# Reading the interface between a minibinder and PTS Lac IIA

We begin with a 77-residue minibinder that lays two helices against a mostly helical surface of PTS Lac IIA from Bombilactobacillus mellis. All the structures and binding effects we will see come from computation, and none has been measured.

The target: MEETQLMQIIAQSGTAQSLCQEALNCFQQQQLETGLNKVHQAQTCLKAAQKVHGELLQEFAQENSTETNLLLIHAEDHLTAAETIYALMDNFKVIYQQLEGKK

The starting binder: SSALEIILFRFRIRRFLLRQQIRALREEAAKSDSKDSNIVTAIRIAEAVLRRLERQIRIIELMLALERAEERRRRNQ

A model of the two together, with the target as the first chain:
Amino acid sequence: MEETQLMQIIAQSGTAQSLCQEALNCFQQQQLETGLNKVHQAQTCLKAAQKVHGELLQEFAQENSTETNLLLIHAEDHLTAAETIYALMDNFKVIYQQLEGKK
Amino acid sequence: SSALEIILFRFRIRRFLLRQQIRALREEAAKSDSKDSNIVTAIRIAEAVLRRLERQIRIIELMLALERAEERRRRNQ
């Protein structure tokens, strides 16, 4: 039940993080369109993870809101890392666009 | 941007909840006579996660501050 949701958060976060790293590689190789497509895919994974995370937190509030769970803490660590990298993607896109000589 | 503000809001909520989880673990460890390499390990892991989260919050705060400073500079021209 909760373990499946936590594994979904970890998996979706990991996929989003990998897609962001691939997008950065694409930007560095002047493949901006391919990189932006990977950022969009990362966003979809993050939205899915965020939805599952919200549902899980709501369940804890109703049934067992104070119970400590290392797996929850670990899943949130993965989600936060992926969201942090994702937040940087627009800045990197703009930087590499400017390096190509376009404004 | 509103995206950075939303992310920052989520991170601050996670920080609050994680601090509560660490407090609960420490209270449980204080009650235990015998174990608790498991509880001590849980606290160490949770505190490492909290330190990472706090650094990540600072990154987002810096990005937001830089964004707002650039907006003010353009408007004051």

From the binder's first helix, I7 touches target A87, R10 touches Q50, and F11 rests on T80 and E83. Binder R14 also meets the target near there, while L18 and Q21 reach target I73 and L25 reaches the loop residue T68. The second helix runs back along the target, from binder A42 on target L70, through R52 at D77, to M63 on L88.

Each mutant carries one swap in the binder and is compared with the best design so far.

## R52S

We first put serine in place of R52, a second-helix arginine that forms a salt bridge with target D77. The predicted effect is strongly negative, and the model can no longer place the binder with confidence. Serine is short and uncharged, so the likely cost is the loss of a positive partner for the aspartate. We keep the arginine.

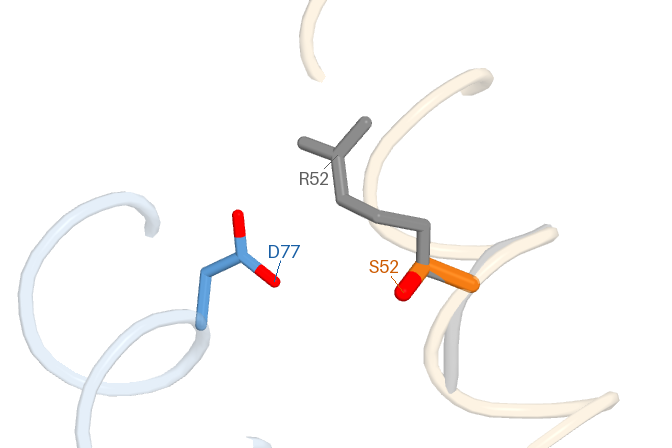
R52S is overlaid on the earlier pose near target D77, with the old side chain gray, the new one orange and target residues blue. In every panel, a dashed line is a polar contact in that particular model; only those that persist from model to model count as bonds in the text.

## R14A

On the first helix, R14 lies against target L79, hydrogen-bonds to T80 and forms a salt bridge with E83. With alanine here, the binder is far less likely to bind, by the model. No reliable pose emerges. A methyl group offers neither reach, charge nor hydrogen bonding, and this mutant cannot tell us which is missed most. R14 stays.

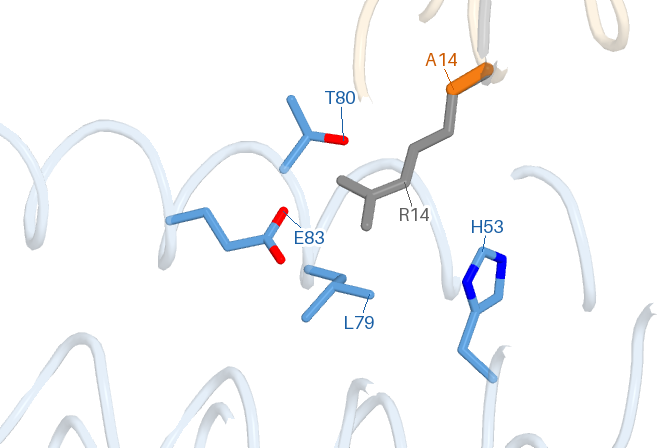
R14A is overlaid on the earlier pose, with target H53, L79, T80 and E83.

## A42L

Binder A42, early in the second helix, touches target L70, and the swap enlarges it to leucine. This mutant is inferior by the score. Its placement is uncertain, so we have no new contacts to read. Two leucines can pack well together, but perhaps this spot leaves too little room. We stay with alanine.

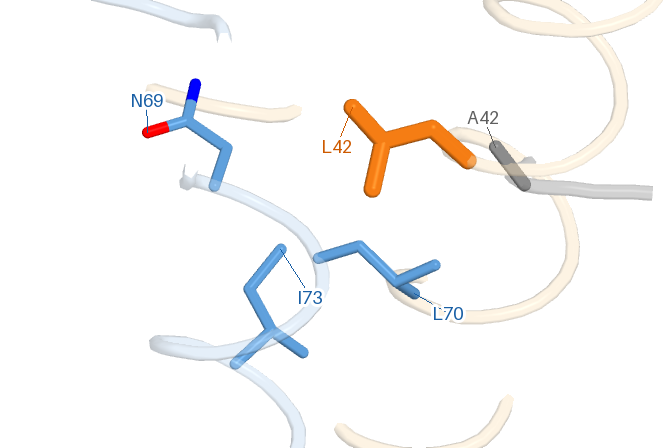
A42L is shown with target N69, L70 and I73.

## A46H

One turn along, binder A46 only grazes target I73. Histidine in its place is predicted to be damaging, and the binder again lacks a dependable pose. This version of the design may have trouble accommodating the ring, though no contacts are available to confirm that. The starting design remains our reference.

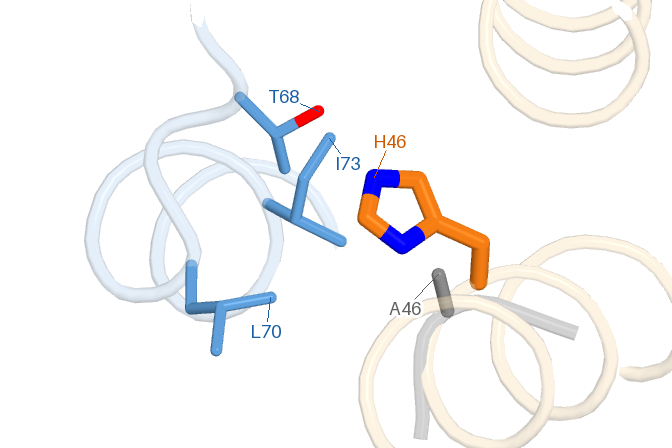
A46H appears alongside target T68, L70 and I73.

## A3K

Near the start of the first helix, A3 makes no lasting contact with the target. We replace it with lysine, and the predicted effect is positive.

K3 lies against target Y86 and forms a salt bridge with D90, while binder A42 loses its contact with target L70. Lysine suits this edge, with a carbon chain to lay against the aromatic ring and a charged tip for the acid. These contacts may contribute, although the comparison does not establish that the salt bridge causes the gain. The mutant becomes the best design so far.

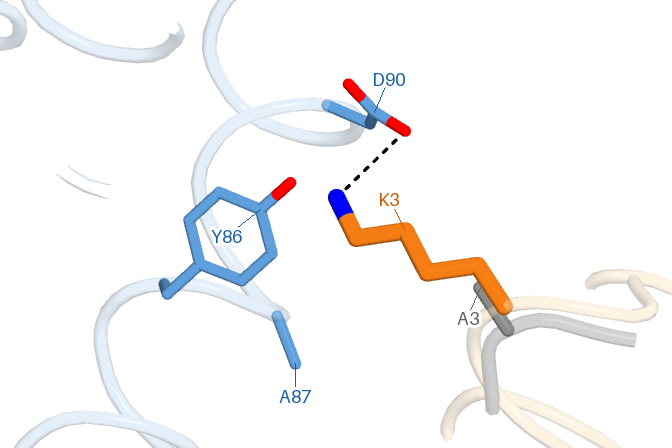
A3K is shown with target Y86, A87 and D90.

## R10E

Now we reverse the charge of R10, which rests against target Q50 from the first helix. By the score, the glutamate mutant is far inferior. The model finds no convincing arrangement for the pair. Target E83 is nearby, so a plausible explanation is that we have replaced a favorable positive charge with a repulsive one. R10 is retained.

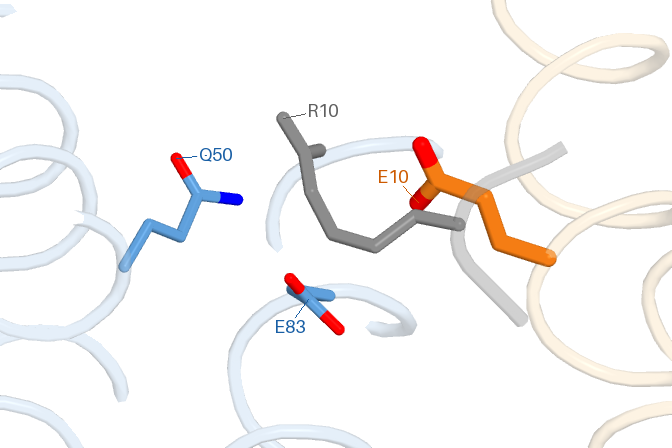
R10E is seen with target Q50 and E83.

## R14Q

In the current design, binder R14 touches target H53 and L79, alongside its hydrogen bond to T80 and salt bridge with E83. Glutamine at this position is predicted to be severely damaging, and leaves the pose unresolved.

Glutamine can still hydrogen-bond, but it is shorter than arginine and neutral. Taken with the alanine mutant, this suggests that the site needs arginine's charge, its reach, or both. We keep R14.

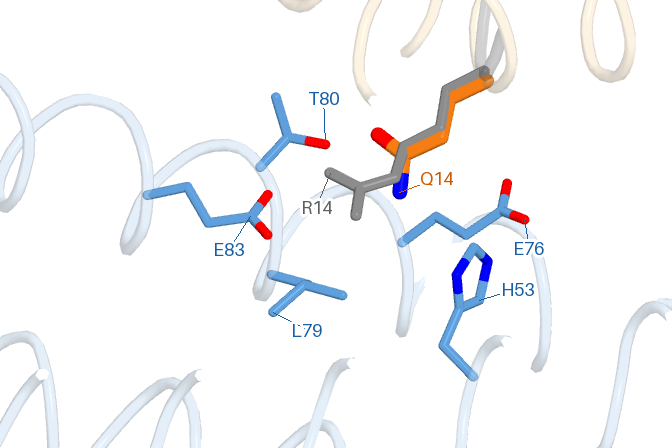
R14Q is overlaid on the earlier pose, with target H53, E76, L79, T80 and E83.

## M63F

Late in the second helix, M63 sits against target A87 and L88. Exchange it for phenylalanine, and the binder is more likely to bind, by the model.

F63 contacts target L88 and N91. The first helix also gains contacts: binder L4 with target A87, I7 with E83, and F11 with T84. A broad, rigid ring may cover the patch around L88 better than flexible methionine and help both helices settle. The best design so far now carries A3K+M63F.

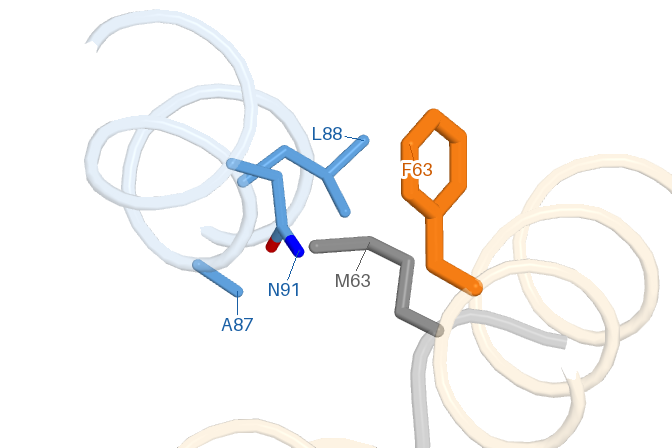
M63F is shown with target A87, L88 and N91.

## I60L

A turn earlier, binder I60 also touches target L88. Its isomer leucine is predicted to be tolerated, with essentially no change. L60 reaches both A87 and L88 on the target, while binder I7 trades its contact with target E83 for one with Y86. Either hydrophobic shape seems to serve, and we keep isoleucine.

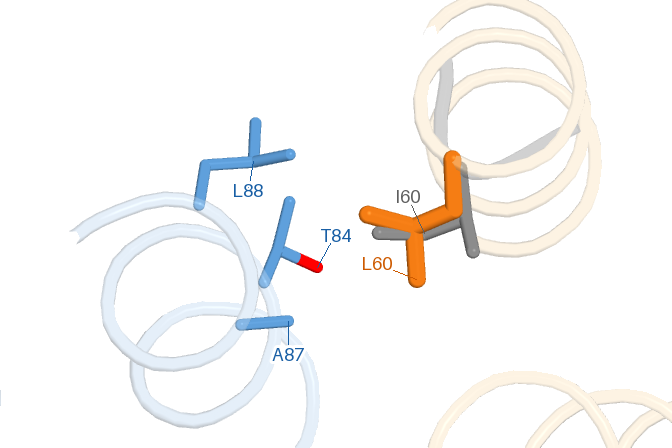
I60L appears with target T84, A87 and L88.

## F11H

Binder F11 lies in the middle of the interface, against target T80, E83 and T84. We swap its ring for that of histidine. The change is predicted to be advantageous.

H11 still rests on T80 and E83, and now hydrogen-bonds to T84. Its neighbors adjust: binder R10 regains contact with target Q50, and binder R14 and L53 pack against T80. Meanwhile R14 loses its hydrogen bond to T80 and its contact with L79, and binder I60 leaves target L88.

These threonines and the glutamate make a polar surface, which probably prefers a compact ring that can hydrogen-bond to a purely hydrophobic one. We carry A3K+M63F+F11H forward.

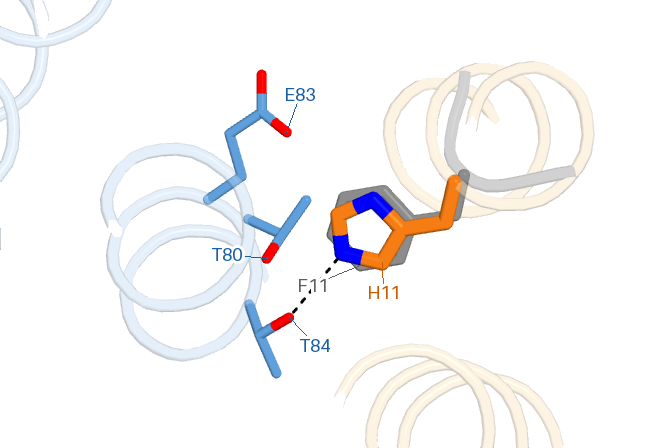
F11H is shown with target T80, E83 and T84.

## L17R

L17, on the first helix, has no consistent contact with the target. With arginine there, the predicted effect is neutral. R17 does touch target L57 and form a salt bridge with E76, so a new ion pair is not automatically a gain. Its attraction may be offset by the cost of shedding water and ordering a flexible side chain. The swap is not kept.

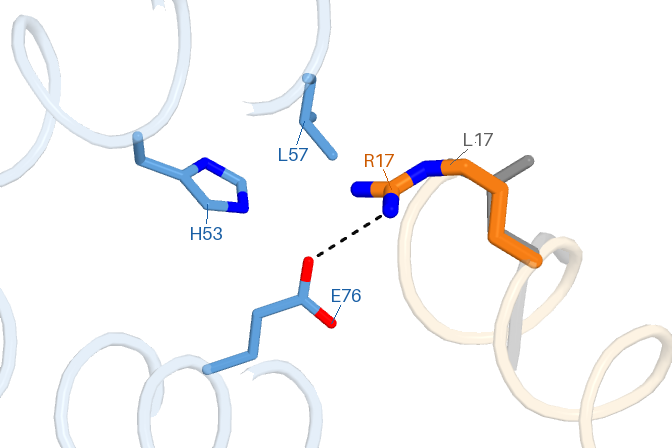
L17R is seen with target H53, L57 and E76.

## R52Y

We return to binder R52 and its salt bridge with target D77, this time substituting tyrosine. The mutant is much less likely to bind, by the model.

Y52 lies against target D77, T80 and A81, but the salt bridge is gone. Target T80 also loses its packing with binder R14 and L53 and its hydrogen bond with Q56. Since both small serine and bulky tyrosine do poorly, the positive charge is probably what matters, and R52 stays.

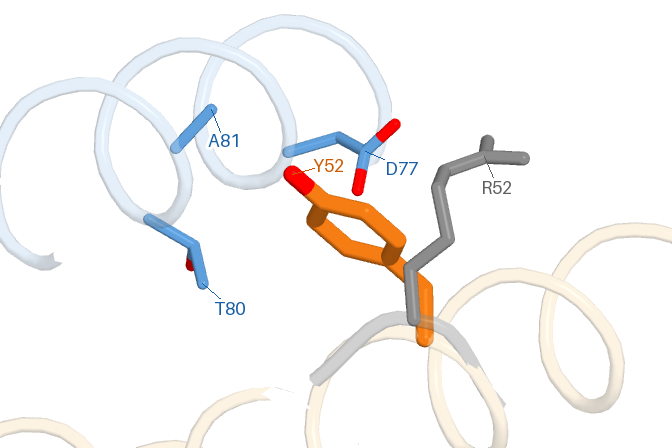
R52Y is shown with target D77, T80 and A81.

## H11K

Next, lysine replaces binder H11, which packs against target T80 and E83 and hydrogen-bonds to T84. The predicted effect is negative, and large.

K11 touches T84 and hydrogen-bonds both to it and to the backbone of T80. Binder Q56 gains a hydrogen bond to target T84, I60 meets L88, and F63 meets F92. However, binder I7 leaves target E83, and R10 loses both its contact with Q50 and its salt bridge with E83.

Hydrogen bonding alone is apparently not enough. Phenylalanine and histidine both rest a ring on E83, whereas lysine may unsettle that packing and add an awkward charge beside R10 and R14. We keep histidine.

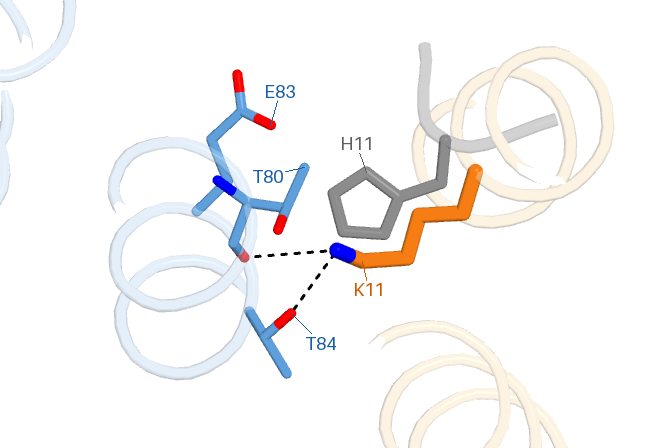
H11K appears with target T80, E83 and T84.

## A46H

Binder A46 still just brushes target I73, and we try histidine again, now on top of A3K+M63F+F11H. The score finds this mutant about level with the best design so far.

H46 packs against I73, and binder I59 gains contact with target L88. In exchange, binder L18 and Q21 leave I73, and L25 leaves target T68. The ring seems to displace contacts as much as add them. The interface may now absorb a disturbance that the starting design could not, but with no gain, A46 remains.

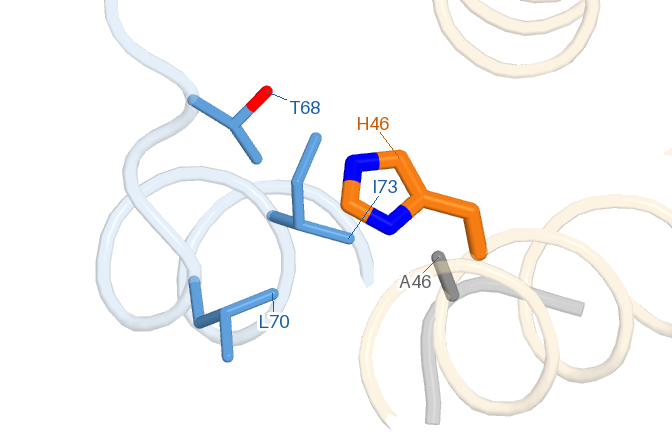
A46H is shown with target T68, L70 and I73.

## L53H

Binder L53, on the second helix, rests against target T80. Putting histidine here is predicted to be very damaging, and no trustworthy pose results. Although histidine suits position 11 beside the same threonine, this position may need a nonpolar side chain, for the interface or for packing the binder's own helices. Leucine stays.

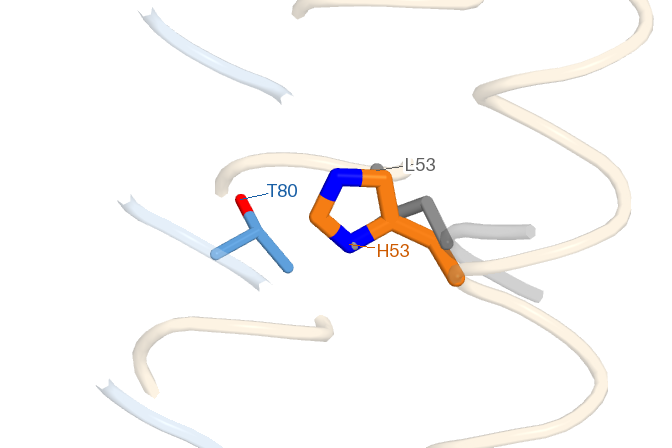
L53H is seen with target T80.

## I59L

Further along that helix, I59 makes only glancing contact with target L88. Changing it to leucine leaves the binder about as likely to bind, by the model. L59 packs against L88, and binder H11 adds a hydrogen bond to the backbone of target T80. These adjustments appear too minor to matter, and we keep I59.

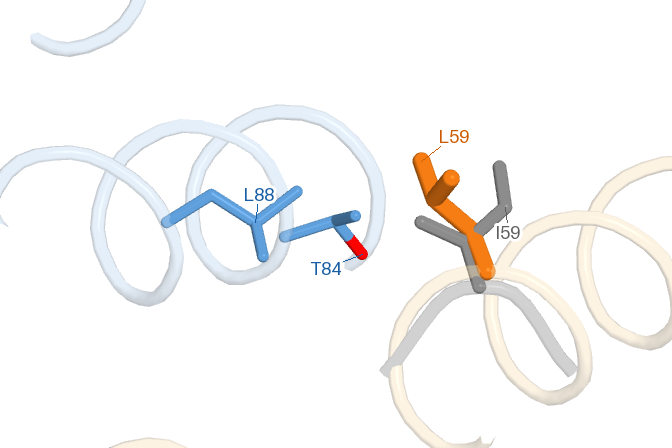
I59L is shown with target T84 and L88.

## L25R

Toward the end of the first helix, L25 touches T68 in the target's loop. Arginine is predicted to be tolerated, with no clear gain or loss. R25 scarcely reaches T68, and binder Q21 loses contact with target I73. These peripheral contacts probably contribute little. We leave leucine in place.

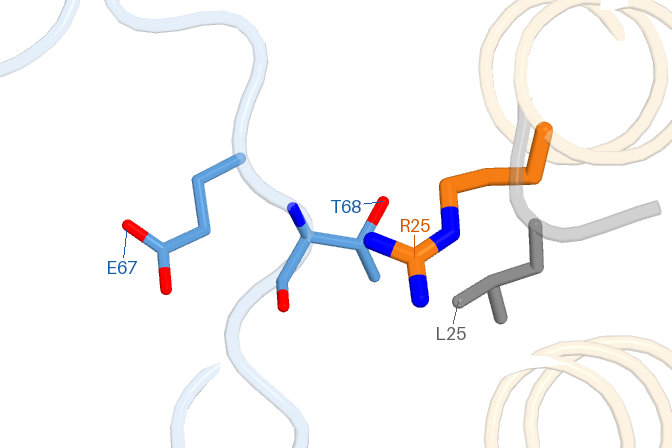
L25R appears with target E67 and T68.

## K3S

Binder K3 lies against target Y86 and pairs with D90, and we shorten it to serine. The predicted effect is negligible. S3 only skims target Y86 and A87, and the salt bridge disappears.

That bridge therefore seems dispensable in this design. Perhaps a polar residue is enough here, or the later swaps have made the contact redundant; the contacts do not settle why lysine helped earlier. K3 is retained.

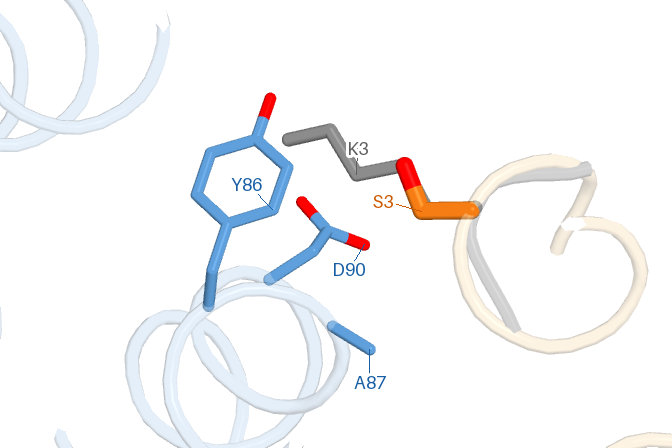
K3S is shown with target Y86, A87 and D90.

## The resulting design

The best design overall is A3K+M63F+F11H. It is far more likely to bind than the starting design, by the model, and its interface is predicted with confidence.

Its sequence: SSKLEIILFRHRIRRFLLRQQIRALREEAAKSDSKDSNIVTAIRIAEAVLRRLERQIRIIELFLALERAEERRRRNQ

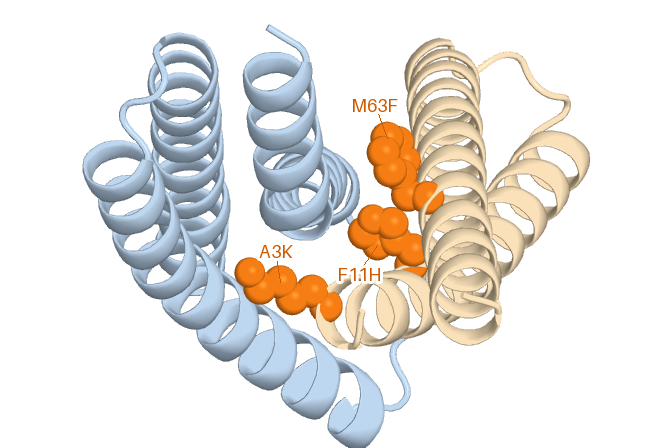
The whole final complex shows the target in pale blue, the binder in pale orange, and the side chains that differ from the start as orange spheres.

## What this target wants

The predictions favor long, positive side chains facing the target's acids: binder R52 at target D77, and R10 and R14 at E83. Beside them, they favor a compact polar ring at binder position 11, resting on target T80 and E83 and hydrogen-bonding to T84. Nonpolar L53 and hydrogen-bonding Q56 also meet target T80, though Q56 is untested.

At target L88 and N91, the preference is for an aromatic ring at binder position 63, with either leucine or isoleucine acceptable at 59 and 60. The edges are more forgiving. Lysine and serine serve about equally at binder position 3, and arginine at 17 or 25 brings no predicted benefit.

The predictions argue against replacing the three central arginines, against lysine at binder position 11, and against histidine at 53. They also favor keeping binder positions 42 and 46 small near target L70 and I73, where extra bulk is neutral at best.